Remodeling a minibinder against a Marinococcus oxidoreductase

A tryptophan in a loop, its indole ring capable of both nonpolar contact and hydrogen bonding, marks one end of the binding site on this NAD(P)H-dependent oxidoreductase from Marinococcus. Beside it lie a β-strand and helices rich in hydrophobic side chains. All structures here are models, and every verdict on binding is a prediction drawn from them, not a measurement.

The target sequence, which may be one domain of the enzyme, is: MNRHDALVYVFPLWWWNMPAMLKLYIDRVWNYGYAYGPSRLSHQKVLWLTIAGAPRERFEKRYYDRMMEHYFNVGLANYVGICESQFHLLVQGIDPSAEHVDHLLQEAYDQGRNFDS

The starting binder, 94 residues long, is: QPPFIVIEIDKDGRLVLKFSSDDDDDDDDALLLLLLKLAPELIKGLLKDKKKDSDRDYVIKAVVGGYRISIIIEIGKDGNIKIYIQMHKIDLNQ

The two are predicted to dock like this:
Amino acid sequence: MNRHDALVYVFPLWWWNMPAMLKLYIDRVWNYGYAYGPSRLSHQKVLWLTIAGAPRERFEKRYYDRMMEHYFNVGLANYVGICESQFHLLVQGIDPSAEHVDHLLQEAYDQGRNFDS
Amino acid sequence: QPPFIVIEIDKDGRLVLKFSSDDDDDDDDALLLLLLKLAPELIKGLLKDKKKDSDRDYVIKAVVGGYRISIIIEIGKDGNIKIYIQMHKIDLNQ
């Protein structure tokens, strides 16, 4: 079994979840993975990188960050046999400063570098 | 429909990029611009310590705020990554 097949999804946060068209894409792709046997996705890795405009405290106050992490990593990835799944939320905020944007760019770089290490 | 990016990585470290943006002009332009800035940085990270067997180019194309934008990511066998951003104003004659 090949352990080098990896998936990265980058998307804006839409109602605590992925956009509908990304979900359709995943439904199509992951269903083909099931067509020829159980757990064919078990050796893939996935990174969920999502971007939100809402302030960070909105996600922490009601544990929405934990809810989303559990949904993407456990509800989706682990359920279909992808054992290595990482979820990362980037918070843009409203009218981000240039310094904040630079921080987000560094976070994206770090997530890419750390994904396979 | 908001834009998204799918990156598939094969066992050789090669990337397949899919960028989806169904609506040309009506989505949140600021969010799309942020995605277009984040993607090259993410890709640089994904490839930072990977051995390359050939030169590779990746192109991301989008329409944002009346501009047609192309982001070209050139990755050399020596591990150098160069990023070019081209912007062309779309004629807004209506």

The binder's first strand pairs with the target's through backbone hydrogen bonds: Ile5 with target Val10, Ile7 with target Val8, and Ile9 with target Ala6. Binder Pro2 rests against the tryptophan, target Trp14. A binder helix covers the neighboring hydrophobic surface, and just beyond it Asp49 and Lys50 form salt bridges with target Arg113 and Asp116, respectively. All mutations are in the binder, and each mutant is made from and compared with the best design so far, the incumbent.

The pair L31E and K61T is predicted to be neutral. In the binder helix, Leu31 touches target Pro12 and Ile51, whereas glutamate keeps only Pro12. Position 61, in the third strand, has no consistent contact as lysine or threonine. The site near Pro12 seems to tolerate a charge, but the starting design remains the incumbent.

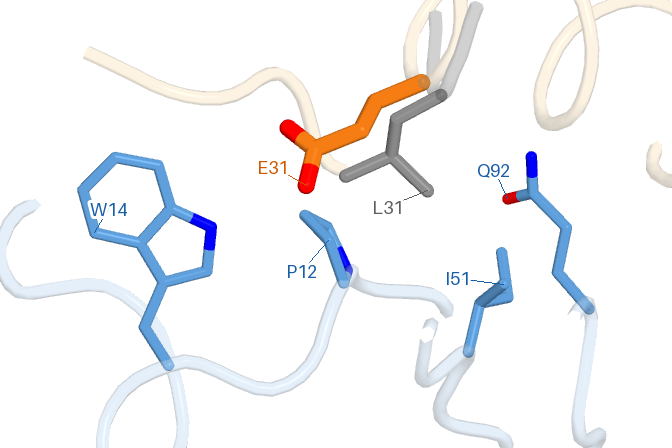
L31E beside target Pro12, Trp14, Ile51 and Gln92, with the old side chain gray, the new one orange and target residues blue. Here and below, any dashes link polar atoms that lie close in one sampled model; the description keeps to bonds found in a majority of the models.

The mutant A30S, L34M, K48L ranks far worse. Leu34 lies against target Gln92 and Leu104, and Lys48 against target Arg113; neither replacement holds a contact, and position 30 has none either way. The binder shifts, breaking the backbone hydrogen bond from its Gly45 to target Arg113. Any of these helix mutations could be responsible.

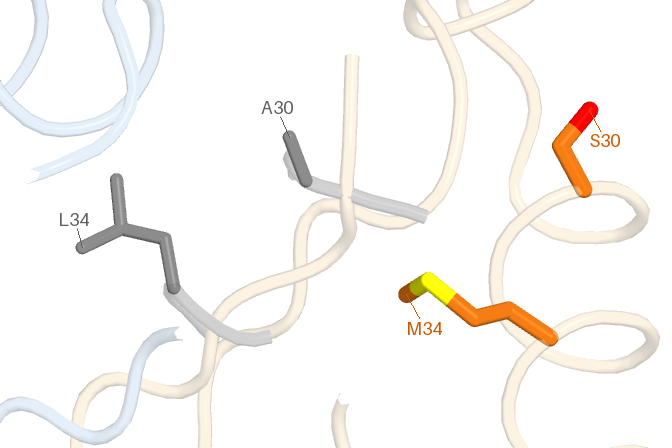
L34M and A30S, with the old binder overlaid on the new pose and no target residue in range.

With I5Y, D10L and D49Q, predicted binding is weaker. Tyr5 preserves the strand pairing and leans on target Val10, while Leu10 reaches target Arg3. Gln49, however, trades the salt bridge with target Arg113 for a hydrogen bond to its backbone, and the Gly45 bond disappears. Losing the charge pair may outweigh the added packing.

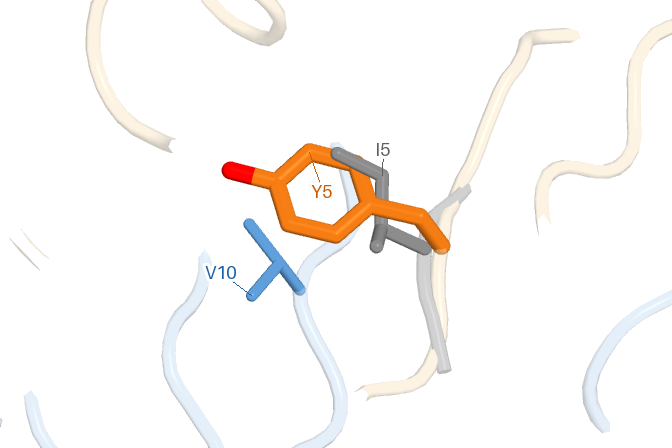
I5Y next to target Val10.

V6F alone is computed to be unfavorable. Val6, in the pairing strand, fits against target Tyr9 and Tyr25. Phenylalanine holds neither, and the binder moves, drawing Pro2 away from target Trp14 and Pro19. The ring is probably too bulky for a space that suits a compact, β-branched residue.

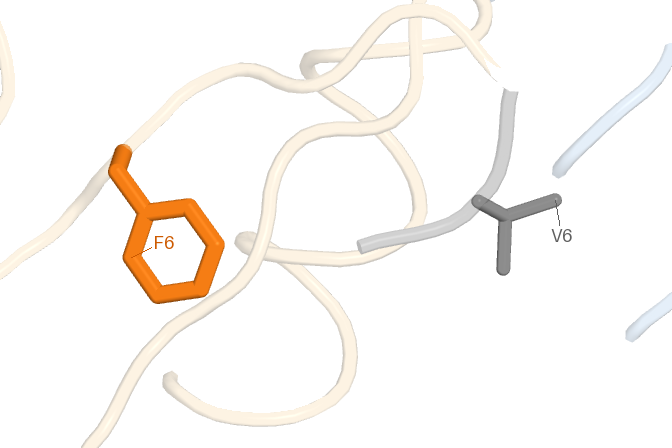
V6F, with the old binder overlaid on the new pose and no target residue nearby.

Together, E8T, L31E and L46I are predicted to improve binding. Thr8 stays against target Leu7 but gives up the glutamate's hydrogen bond to target Tyr25. Glu31 again keeps target Pro12 and this time also hydrogen-bonds to Trp14. Ile46 retains target Gly112 while releasing Val8 and Phe115. Threonine's preference for strands and the new bond to the tryptophan are both plausible contributors, though neither is isolated. This mutant becomes the incumbent.

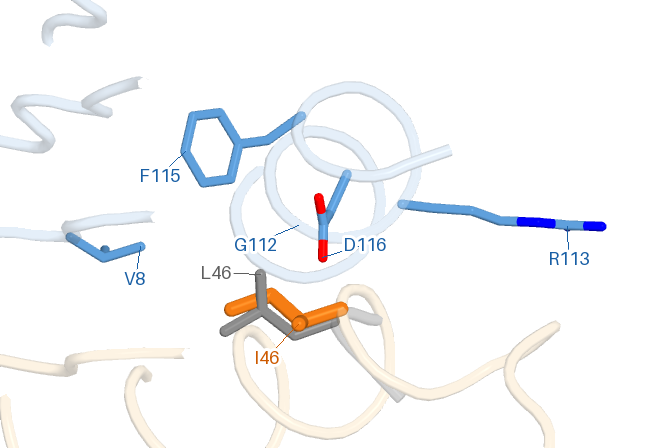
L46I among target Val8, Gly112, Arg113, Phe115 and Asp116.

F4H is predicted to be deleterious. Binder Phe4 nestles among target Phe11, Met21 and Leu22, and histidine keeps none of them. The binder repositions, and Ile5 loses its pairing with target Val10. A smaller, more polar ring is apparently a poor substitute in this nonpolar cluster.

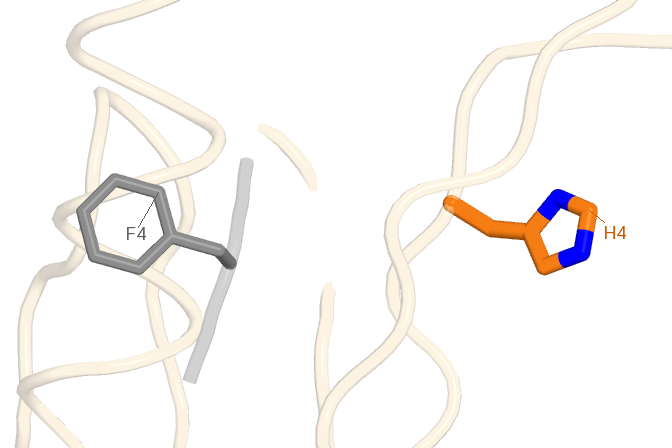
F4H, with the old binder overlaid on the new pose and no target residue in range.

L42M also ranks worse. Leu42, in the helix, touches target Leu49; methionine keeps that contact and extends to target Leu47 and Ala108. Yet the Gly45 backbone bond to target Arg113 is lost. The longer side chain may disturb the seating of the helix, so touching more of the target need not mean fitting it better.

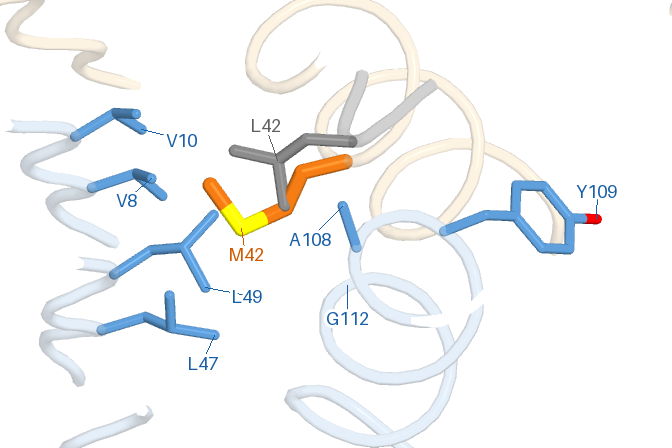
L42M near target Leu47, Leu49 and Ala108.

The combination I5V, T8E and D12K is predicted to impair binding. Val5 maintains the backbone pairing, Glu8 restores the hydrogen bond to target Tyr25, and loop position 12 stays clear of the target. Meanwhile Leu42 slips off target Leu49 and the Gly45 bond breaks. Recovering the bond to Tyr25 is not enough to make this combination pay.

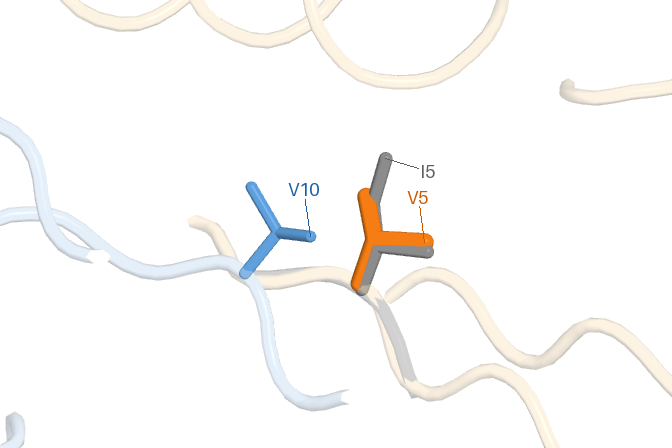
I5V next to target Val10.

Predicted binding is weaker with P2E and P3S. Pro2 touches target Trp14 and Pro19, but glutamate retains only Pro19. Position 3 merely grazes the target with either residue. Removing the prolines probably loosens the binder's amino terminus, as well as taking a nonpolar ring away from the indole.

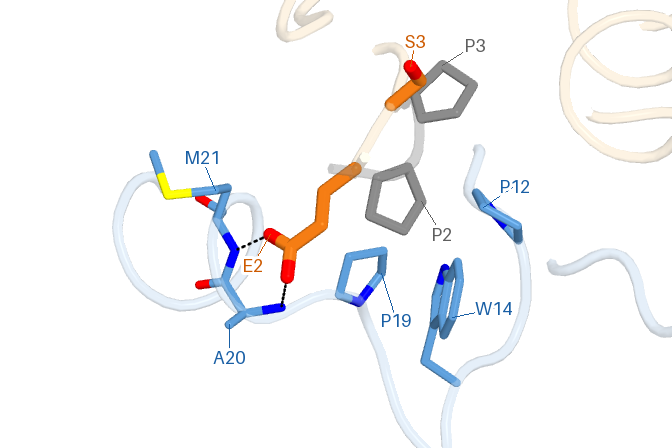
P2E and P3S near target Pro12, Trp14, Pro19 and Met21.

Q1R with L42F is computed to be highly unfavorable. Arg1 loses the glutamine's faint contact with target Met21. Phe42 leaves target Leu49 for Val8, Leu47, Gln111, Gly112 and Phe115, and the binder shifts, separating Lys50 from target Asp116. As with methionine, extra reach at position 42 seems to unseat the helix, although Q1R may share the blame.

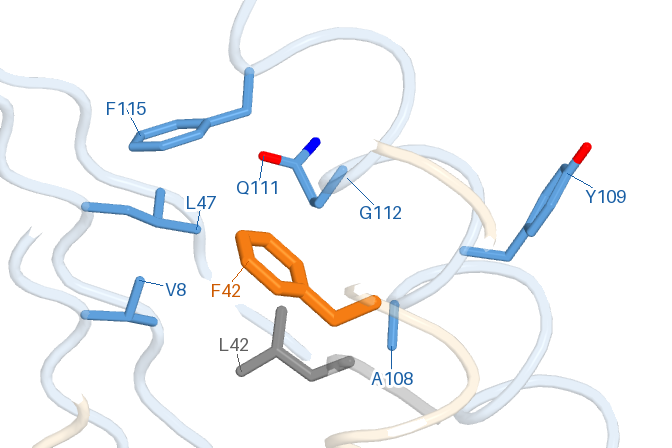
L42F among target Val8, Leu47, Gln111, Gly112 and Phe115.

The mutant P3A, D12N ranks worse. Ala3, like the proline, only brushes target Pro12, and position 12 remains out of contact. The contacts do not explain the result; a loss of loop rigidity is one possibility.

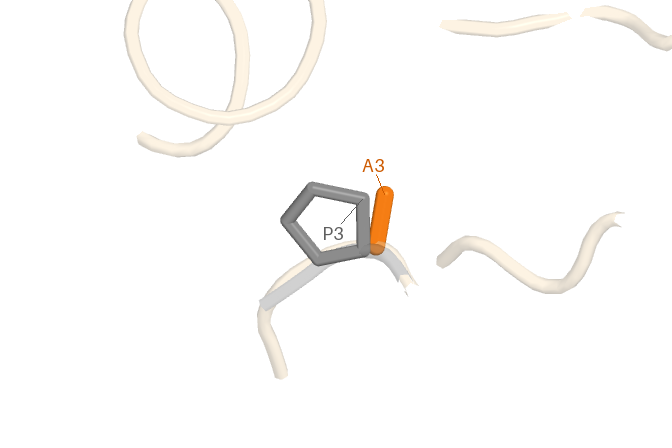
P3A, with no target residue close enough to show.

E41I with K61T is predicted to be beneficial. Glu41, in the helix, touches target Leu105, while isoleucine lies against both Leu105 and Tyr109. Thr61 again makes no lasting contact. Replacing a carboxylate with a hydrocarbon beside these hydrophobic residues is the likelier source of the gain, though it is not tested alone. Both mutations pass into the new incumbent.

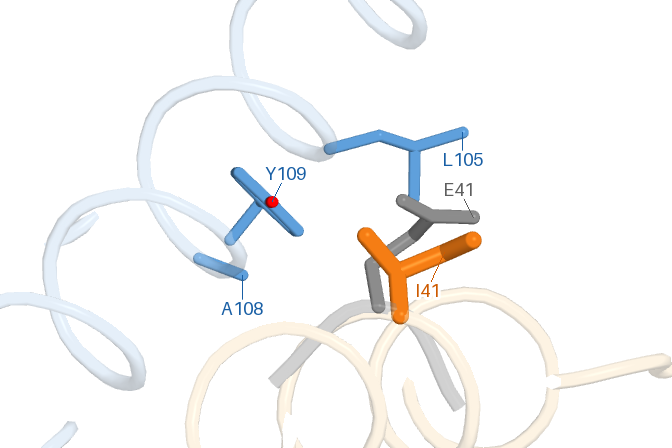
E41I beside target Leu105, Ala108 and Tyr109.

D12V and E31Y together are predicted to impair binding. Val12 makes no contact, just like the aspartate. Tyr31 keeps target Pro12 and adds Ile51 and Ile94, but forfeits the hydrogen bond to Trp14. Binder Leu34 also leaves target Gln92, and Leu42 leaves target Leu49, suggesting that the larger ring nudges the helix.

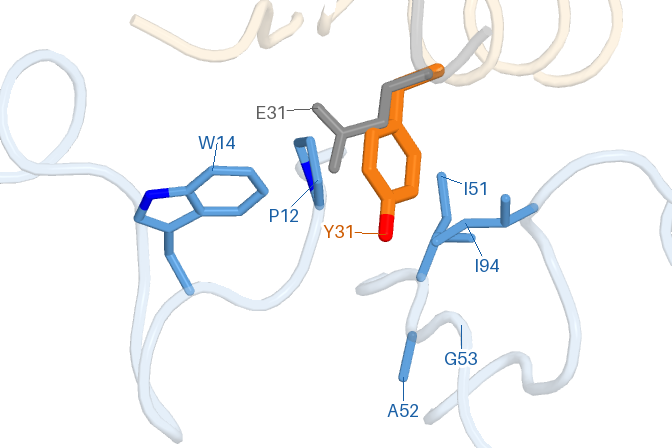
E31Y among target Pro12, Trp14, Ile51 and Ile94.

The pair I7E and G45F ranks far worse. Ile7 normally pairs with and rests against target Val8, and Gly45 comes close enough to bond to the backbone of target Arg113. The mutant cannot be placed on the target with confidence, so its contacts are unknown. A charge in the hydrophobic strand interface or a ring at the helix's close approach could each be disruptive.

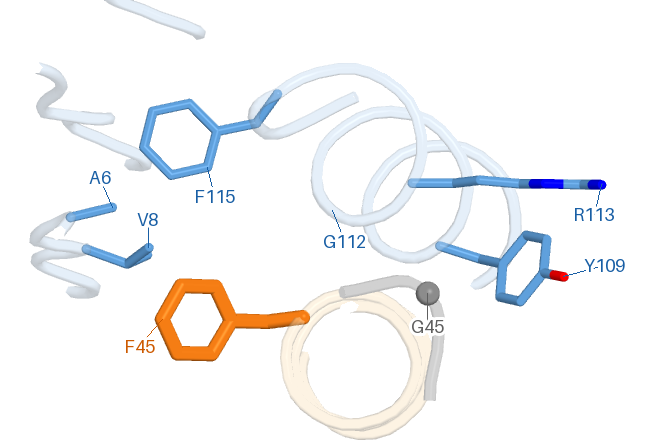
G45F, overlaid on the earlier pose, near target Val8, Gly112, Arg113 and Phe115.

F4E, K18D and L34F are jointly computed to be unfavorable. Glu4 abandons the target's Phe11 cluster, and Asp18, in the second strand, loses the lysine's contact with target Tyr25. Phe34 exchanges target Gln92 for Ile51, Val101 and Leu104 as the binder moves. The effects cannot be separated, but the result agrees with F4H in suggesting that position 4 should be nonpolar.

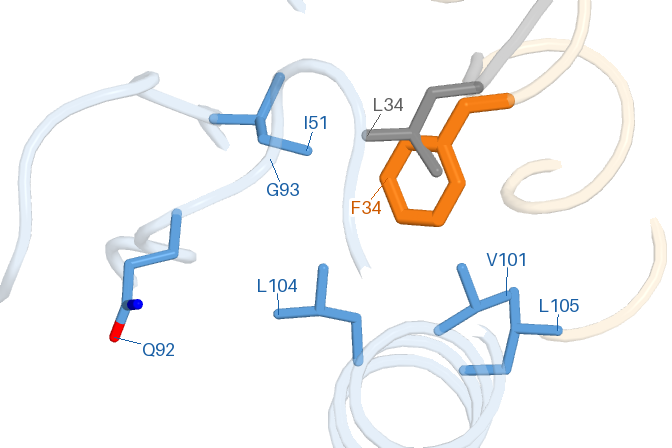
L34F near target Ile51, Gln92, Val101 and Leu104.

For P2M with I7L, predicted binding is much weaker. Met2 loses target Trp14 and Pro19, and Leu7 loses both its backbone bond and its side-chain contact with target Val8. In the altered pose, Phe4 also leaves target Phe11 and Met21. Both replacements are hydrophobic, so shape probably matters: proline's rigid ring, isoleucine's β-branch, or both.

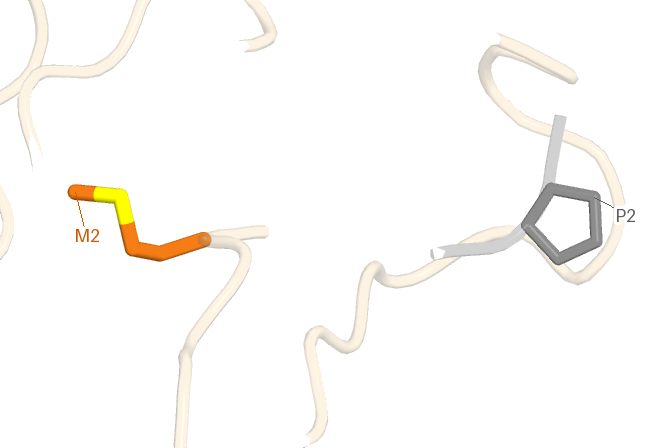
P2M, with the old binder overlaid on the new pose and no target residue nearby.

The mutant I9M, D12N, K48A is predicted to be deleterious. Met9 preserves the pairing with target Ala6 and also reaches target Asp116, Ala48 still touches target Arg113, and Asn12 stays off the interface. No lost contact accounts for the decline.

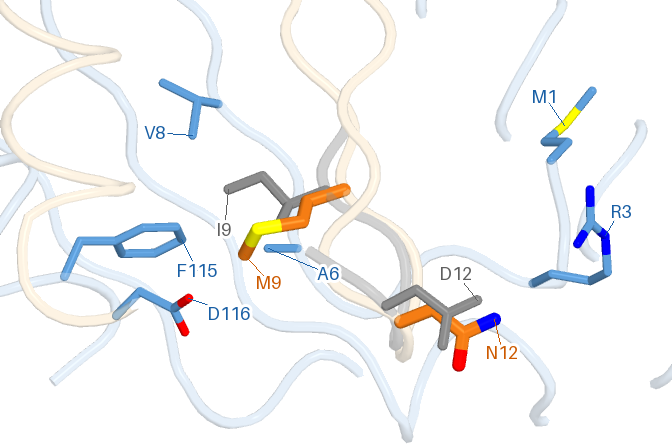
I9M and D12N near target Arg3, Ala6, Phe115 and Asp116.

D57R ranks better. Neither aspartate nor arginine at this third-strand position has a stable contact with the target, although binder Ile9 now touches target Phe115. The benefit is presumably indirect, perhaps through the binder's charge balance or the set of its sheet. This mutant becomes the incumbent.

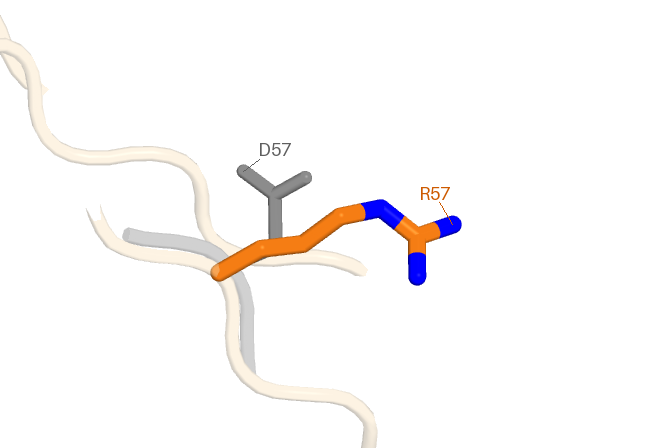
D57R, with no target residue close enough to show.

The best design overall thus carries E8T, L31E, E41I, L46I, D57R and K61T. It ranks far better than the start, and its interface is modeled with confidence.

Its sequence is: QPPFIVITIDKDGRLVLKFSSDDDDDDDDAELLLLLKLAPILIKGILKDKKKDSDRRYVITAVVGGYRISIIIEIGKDGNIKIYIQMHKIDLNQ

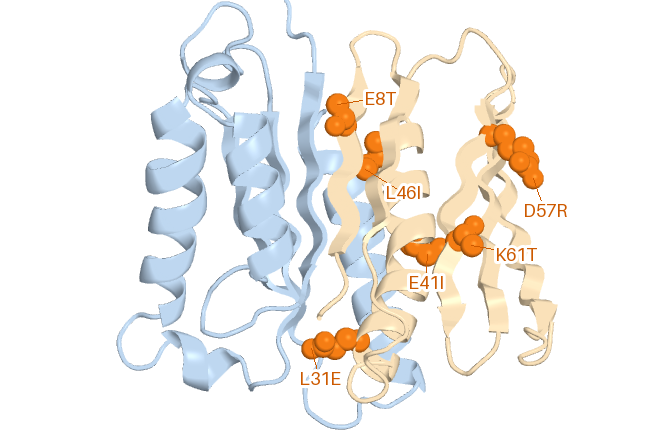
The final complex, with the target pale blue, the binder pale orange and side chains that differ from the start as orange spheres.

Against this target, the predictions favor a binder strand that pairs with target Ala6, Val8 and Val10, with β-branched residues at binder positions 5 through 9. Phenylalanine at 4 suits the cluster of target Phe11, Met21 and Leu22, and compact valine at 6 suits target Tyr9 and Tyr25. Target Trp14 is well served by proline at binder position 2 and a hydrogen-bonding glutamate at 31.

Along the binder helix, the predictions favor aliphatic side chains of moderate size: leucines at 34, 35, 38 and 42, and isoleucine at 41 facing target Leu105 and Tyr109. Gly45 allows a close backbone approach to target Arg113, and Asp49 and Lys50 complement the charges of target Arg113 and Asp116. Arginine at 57 is favored despite lying off the interface. The changes to avoid are polar residues at 4, extra bulk at 6 or 42 and, on the less certain evidence of combined mutations, replacement of the amino-terminal prolines, Ile7 or Gly45.